The starting design is a 72-residue minibinder that lays its first and third helices against a DUF6378 domain-containing protein from Pseudomonadota.

Target sequence: MDLPIRPRRCNKHLPRIRLAAHTSRSDAQLRQSAPDILRQAAQTIDDRAAERDQEQERSMGRAVAAFNALTGHQMSERDGWLFMATLKIARATNTPTGNPDDYIDLAAYGALAGESVA

Starting binder: MDLDEALKILFSFQFPSAEEGARYLEEREKELKEKGLSPEEIQKILKEIIEEGAKEFLREVEEFLERFGKKQ

A model of the two together, with the target as the first chain:
């Protein structure tokens, strides 16, 4: 499952008249706080929820249904989200500096797994 | 859900997005057209790519369930 449409992008639509001297640091120098990562994970989840009305949308429910139909397993959506989380963990551990998107996705998958059982 | 739809769904989850999965297939199709393959040959090859990718993904999910699945 991919989380949506604007990967690696913070929302920059803030009107800041007094930003004439404000310059963003290079991407290599940007550090995200843990709350910033959580906010981006929430944003990613919200963006995907806005796309749920599209019939062509890739969804965990459809993926799990396909997996169960082909294999005979009874995997839950929770299992699917947790599987996606393990993929992000594996990718992060194989990349010394890591890609911030991996941690944003990991947080989102954990939250989605929790939501599926709430 | 028919088999082809299920395989395409599972194949797509190997990519960060469904769009990247589609782009991957488009690039493979372009390469095959440049080699002069017929539309029928190209369709068969793309279907095989989808099937093999889906099977690889299935194998990984089954391994996950075996290793991390909850005991009953």

Every structure and outcome here is computed, and none comes from a laboratory measurement.

On binder helix 1, Ala6, Ile9, Leu10 and Phe13 cover a target surface that includes Ala63, Ala66, Phe67 and Leu70, while Glu5 forms a salt bridge with target Arg62. On helix 3, binder Phe57, Leu58, Val61, Phe64 and Leu65 gather around target Phe67 and Phe83. Each candidate is made from, and compared with, the best design so far, called the parent.

## Candidate 1: F13L

Binder Phe13, on helix 1, rests against target Arg58, Ala63 and Met84. Does F13L cost us anything in predicted binding?

Result: Yes, predicted binding weakens, and Phe13 stays. The candidate has no reliable placement on the target. Leucine is still hydrophobic, so the site probably needs the reach or flat face of the ring.

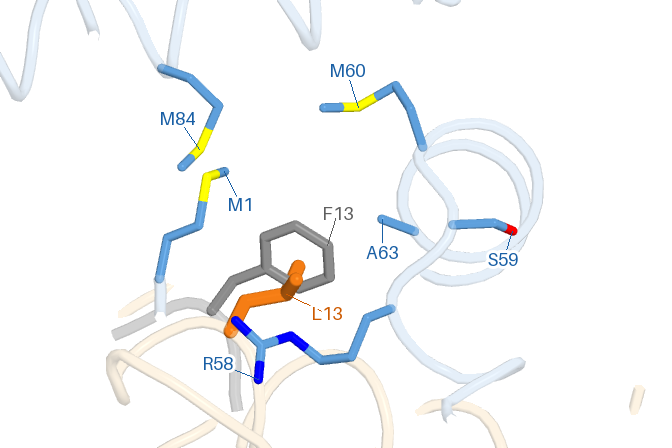
F13L is shown with the old side chain in gray, the new one in orange, and target residues including Arg58, Ala63 and Met84 in blue. Here and below, any dashes link polar atoms that lie close in one sampled model; the text goes by what most predictions agree on, which may be fewer bonds.

## Candidate 2: L58Y

Binder Leu58, on helix 3, touches target Phe67. True or false: relative to the parent, L58Y is expected to favor binding.

Result: False; it is expected to disfavor binding and is dropped. The new contacts are uncertain, but a bulky, rigid tyrosine may fit poorly beside the target's ring.

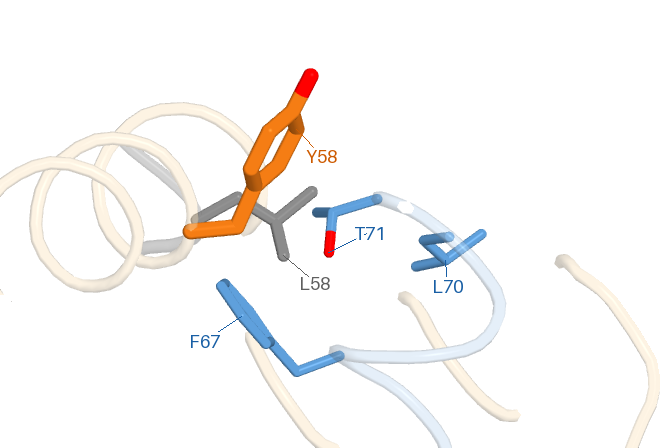
L58Y is laid onto the parent's pose, beside target Phe67, Leu70 and Thr71.

## Candidate 3: A6P and F64K

Binder Ala6, on helix 1, meets target Ala66 and Leu70. Binder Phe64, on helix 3, lies against target Asp79, Leu82, Phe83 and Thr86. Is A6P with F64K a gain or a loss?

Result: A large predicted loss, so neither is kept. No convincing bound arrangement emerges. Proline could distort the helix, and lysine puts a charge where a ring was packed, but we cannot divide the blame.

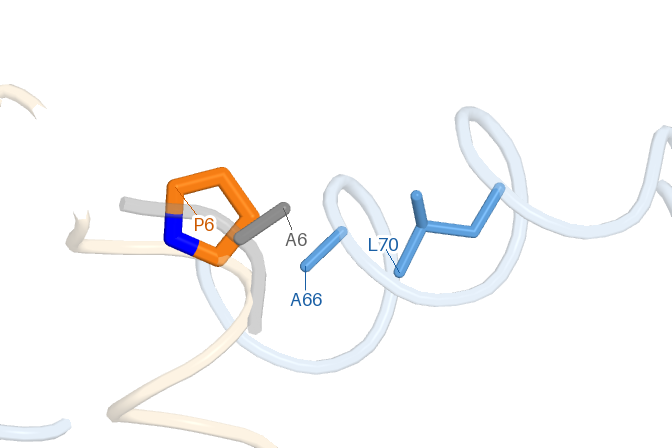
A6P is overlaid on the parent's pose near target Ala66 and Leu70.

## Candidate 4: F57N

Binder Phe57, on helix 3, leans on target Phe83. True or false: with F57N, the binder is no longer predicted to bind as well as the parent.

Result: True, modelled binding is weaker, and Phe57 stays. The binder's position becomes uncertain. Small, polar asparagine probably cannot replace the packing between aromatic rings.

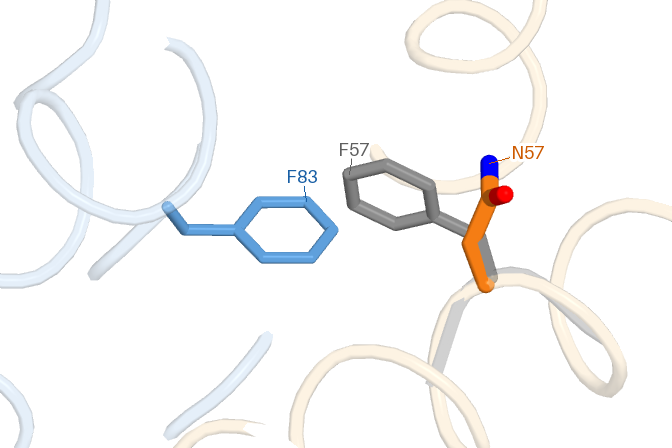
F57N is superimposed on the parent's pose beside target Phe83.

## Candidate 5: L7H

Binder Leu7, on helix 1, only grazes target Leu70. How would you rate L7H: helps, hurts, or neutral?

Result: It helps predicted binding, and this candidate becomes the parent. His7 packs against target Leu70, and the binder shifts. Binder Met1 gains target Ala65, binder Leu3 reaches target Leu70, and binder Ile9 trades target Ala63 for Ala66. A flat, partly polar ring may suit this edge of the interface, though the gain could also come from the repositioning.

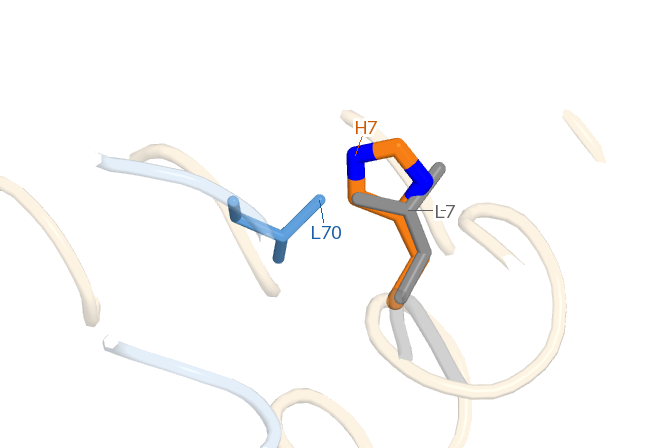
L7H is shown beside target Leu70, with the old binder laid onto the new pose.

## Candidate 6: L10E

Binder Leu10, on helix 1, now sits among target Ala63, Ala66, Phe67 and Leu70. Does L10E cost us anything?

Result: Yes, predicted binding falls sharply, and Leu10 stays. No dependable pose remains. Burying a carboxylate among nonpolar side chains likely strips away its water without offering a partner in return.

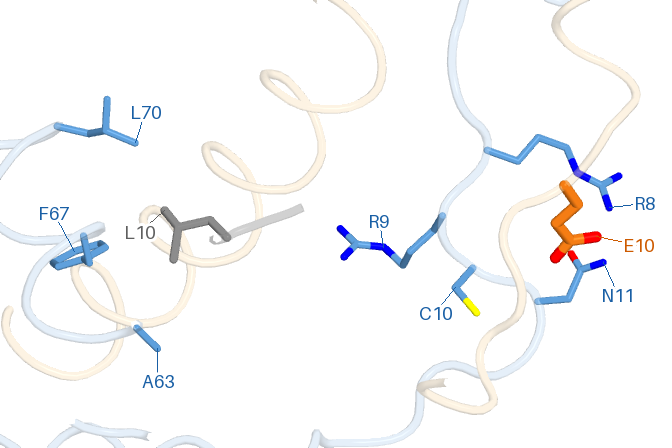
L10E is laid onto the parent's pose, with target residues including Ala63, Phe67 and Leu70.

## Candidate 7: K35L

Binder Lys35, on helix 2, touches the target's Leu3. True or false: relative to the parent, K35L is expected to favor binding.

Result: False; predicted binding is about the same, and the parent stands. Leu35 finds no lasting partner, the binder shifts, and its Leu65 leaves target Asp79. The old contact near the target's N-terminus probably contributes little.

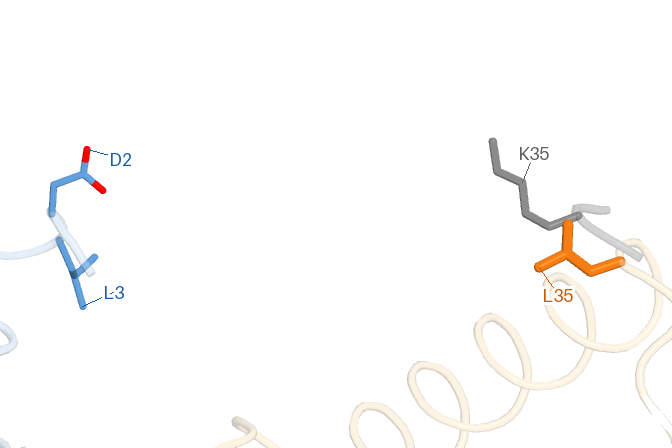
K35L is shown with target Asp2 and Leu3.

## Candidate 8: I49F

Binder Ile49, on helix 3, contacts target Pro7. In your view, is I49F a gain or a loss?

Result: Seemingly neither; the prediction is a wash, and Ile49 stays. Phe49 meets target Ile5 instead, while binder Glu60 loses target Phe83. The larger side chain appears merely to exchange one peripheral contact for another.

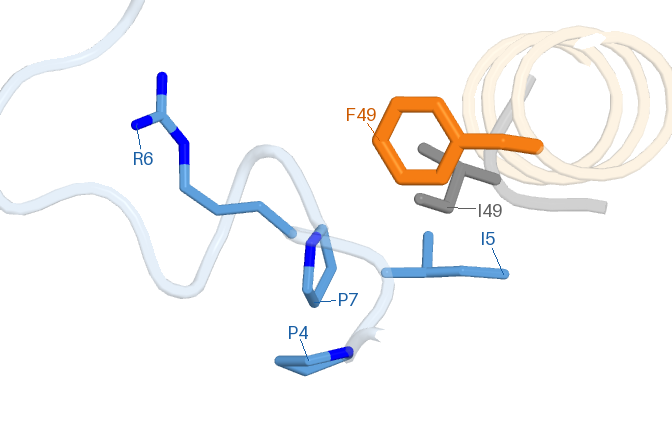
I49F appears alongside target Pro4, Ile5, Arg6 and Pro7.

## Candidate 9: E31Q

Binder Glu31, on helix 2, just brushes the target's Leu3. True or false: with E31Q, the binder is no longer expected to bind as well as the parent.

Result: False; it is expected to bind about as well, and the parent is retained. Gln31 has no consistent target contact, and binder Leu65 loses target Asp79. The charge here seems to matter little.

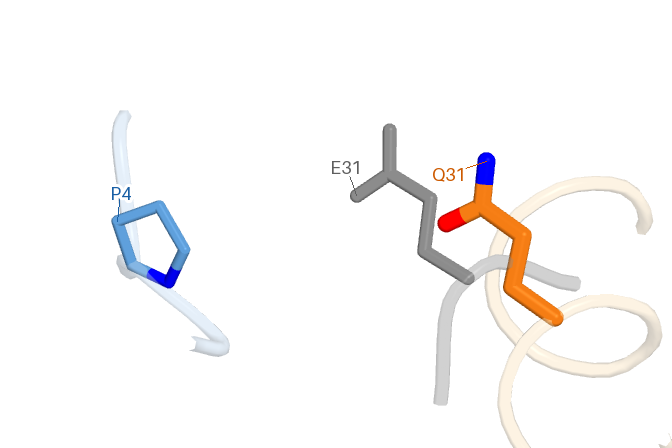
E31Q is shown with target Pro4.

## Candidate 10: M1Y

Binder Met1, just ahead of helix 1, lies on target Ala65 and Ala66. Rate M1Y: helps, hurts, or neutral?

Result: It hurts predicted binding and is dropped. Tyr1 fails to settle on the target, the pose moves, and binder Leu65 leaves target Asp79. Flexible methionine may follow this shallow alanine surface better than a stiff ring can.

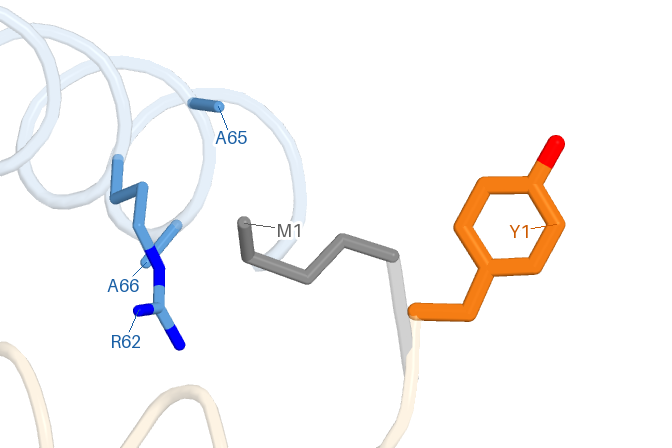
M1Y is shown with target Arg62, Ala65 and Ala66.

## Candidate 11: A6V and E52D

Binder Ala6 faces target Ala66 and Leu70, and binder Glu52, on helix 3, touches target Pro7. Do A6V and E52D cost us anything?

Result: Yes, a great deal of predicted binding, and both are discarded. The complex is too uncertain to supply new contacts. Branched valine may crowd a close approach between helices, and aspartate favors helices less than glutamate does. Both candidates that replace Ala6 fare very badly, but neither isolates it.

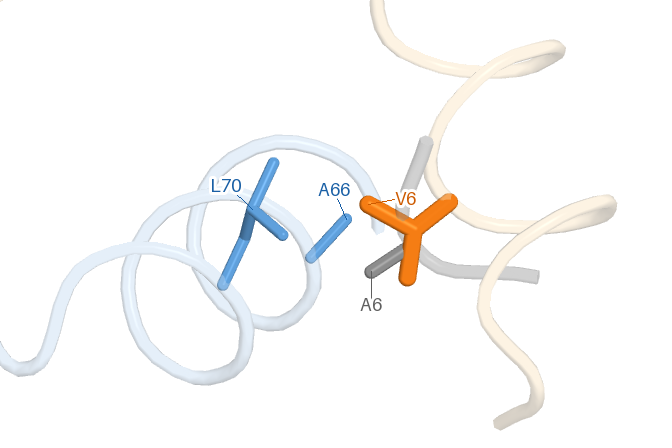
A6V appears with target Ala66 and Leu70.

## Candidate 12: E56R and F57Y

On binder helix 3, Glu56 forms a salt bridge with target Arg6, and Phe57 meets target Phe83. True or false: E56R with F57Y is expected to favor binding over the parent.

Result: False; modelled binding is essentially unaffected, and neither is kept. The pose shifts and Arg56 has no regular partner, while Tyr57 still packs against target Phe83. Set beside F57N, this suggests that position 57 benefits from a ring, and that the Glu56 salt bridge is dispensable, unless opposing effects cancel.

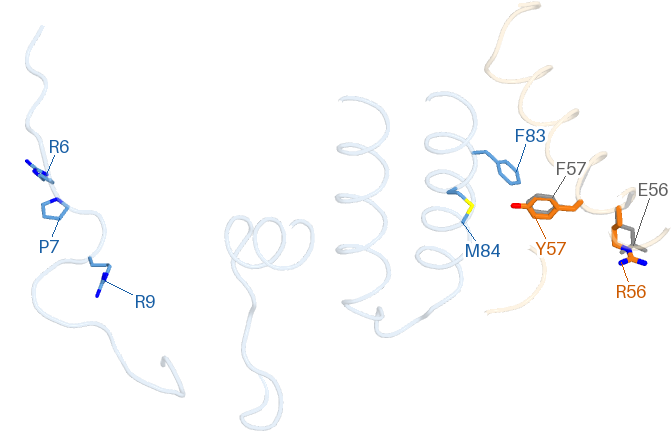
F57Y and E56R are shown with target residues including Arg6 and Phe83.

## Candidate 13: E5P

Binder Glu5, on helix 1, pairs its charge with target Arg62. Would you call E5P a gain or a loss?

Result: A large predicted loss, so Glu5 stays. The binder cannot be placed with confidence. Proline removes both the charge and a backbone hydrogen-bond donor, so the cause could be the missing salt bridge, a disturbed helix, or both.

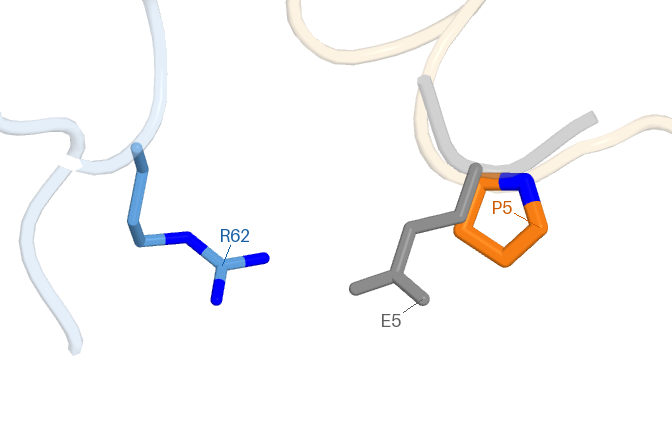
E5P is overlaid on the parent's pose beside target Arg62.

## Candidate 14: E31D

Binder Glu31, on helix 2, makes only glancing contact with the target's Leu3. True or false: with E31D, predicted binding no longer matches the parent's.

Result: False; predicted binding is about equal, and the parent stands. The pose shifts, and Asp31 keeps no hold on the target. As with glutamine, the position appears too peripheral to matter much.

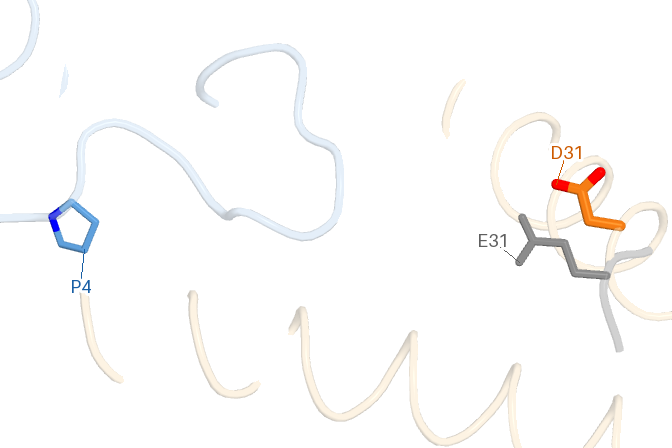
E31D is shown with target Pro4.

## Candidate 15: P16D and V61M

Binder Pro16, in the loop after helix 1, skims target Pro15, Arg16 and Arg58. Binder Val61, on helix 3, sits among target Phe67, Met75 and Phe83. Rate P16D with V61M: helps, hurts, or neutral?

Result: The pair helps predicted binding, and both changes enter the parent. Asp16 makes a backbone-mediated hydrogen bond with target Arg58, and Met61 keeps valine's partners. As the binder shifts, its Ser12 packs against target Arg58 and its Leu65 leaves target Asp79. Methionine may fill the hydrophobic site more fully, and aspartate may suit the arginine-rich surroundings, but neither can be credited alone.

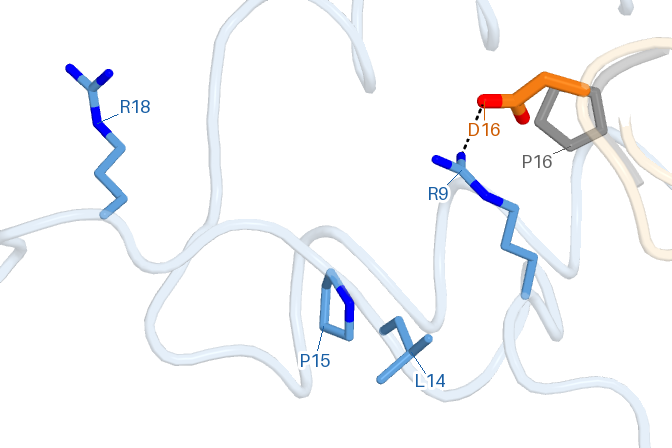
P16D appears with target Arg9, Leu14, Pro15 and Arg18.

## Candidate 16: F15Y and L58E

Binder Phe15, in that same loop, touches target Pro7 and has a backbone hydrogen bond with target Arg58. Binder Leu58 now contacts target Phe67, Leu70 and Thr71. Do F15Y and L58E cost us anything?

Result: No cost; predicted binding holds, though neither change is carried forward. Tyr15 keeps the hydrogen bond but not the packing, and Glu58 retains target Phe67 and Thr71. In the shifted pose, binder Leu10 gains target Leu70 as binder Leu3 loses it. Binder Phe13 adds target Ser59 and Met60, and binder Ser12 stops packing against target Arg58. Position 58 may be exposed enough for flexible glutamate to point its charge toward water, yet still be awkward for tyrosine.

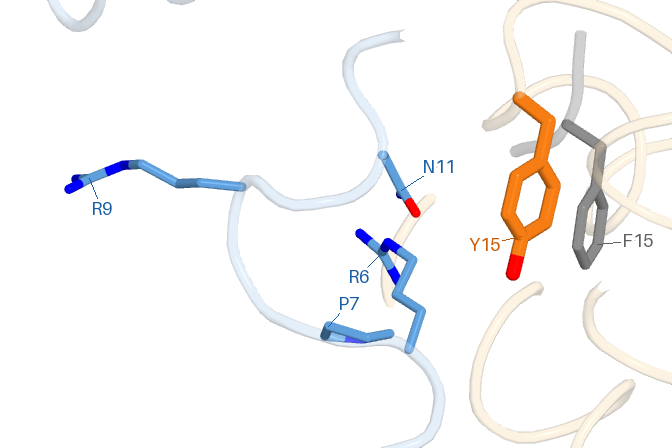
F15Y is shown with target Arg6, Pro7, Arg9 and Asn11.

## Candidate 17: S12D and E60L

Binder Ser12, on helix 1, rests against target Arg58, and binder Glu60, on helix 3, against target Phe83. True or false: relative to the parent, S12D with E60L is expected to favor binding.

Result: True; predicted binding improves, and both are kept. Leu60 packs against target Phe83, while Asp12 hardly reaches target Arg58. The binder shifts so that its Phe13 gains target Met60, and its Asp16 and Ala18 lose their links to target Arg58. Leucine plausibly suits an aromatic neighbor better than glutamate does, but its share of the gain is not isolated.

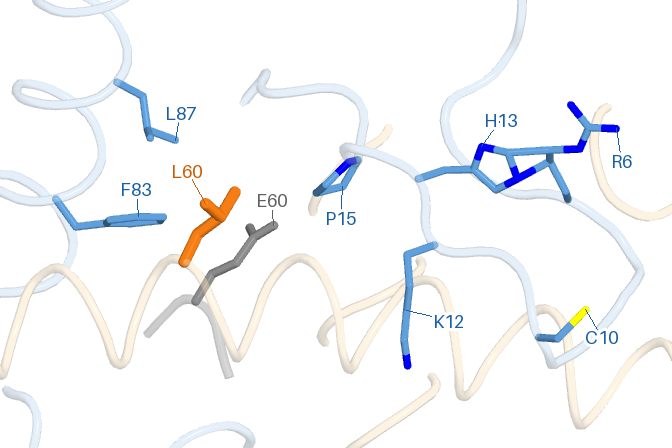
E60L is shown with target residues including Pro15, Phe83 and Leu87.

## What the predictions favor

Candidate 17 is the best design overall. It carries L7H, S12D, P16D, E60L and V61M, and is predicted, with a confidently modelled interface, to bind far better than the start.

Final binder: MDLDEAHKILFDFQFDSAEEGARYLEEREKELKEKGLSPEEIQKILKEIIEEGAKEFLRLMEEFLERFGKKQ

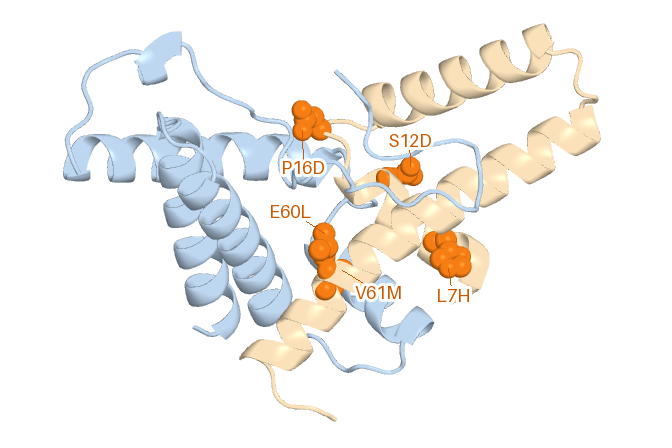
The whole final complex shows the target in pale blue, the binder in pale orange, and side chains that differ from the start as orange spheres.

On binder helix 1, the predictions favor glutamate at 5 facing target Arg62, histidine at 7 beside target Leu70, nonpolar leucine at 10 over target Ala63 and Ala66, and a phenylalanine ring at 13 reaching target Met84. Position 6 probably needs to stay small, and methionine is preferred to tyrosine at 1.

On helix 3, they favor hydrophobic cover for target Phe67, Met75 and Phe83. That means an aromatic ring at binder position 57 and probably 64, along with Leu60 and Met61, although those two arrive paired with Asp12 and Asp16, respectively. Binder position 58 appears to tolerate glutamate better than tyrosine.

The predictions argue against proline in helix 1, charge at binder position 10, and smaller replacements for the rings at 13 and 57. They show little to gain from the changes tried near the target's N-terminus.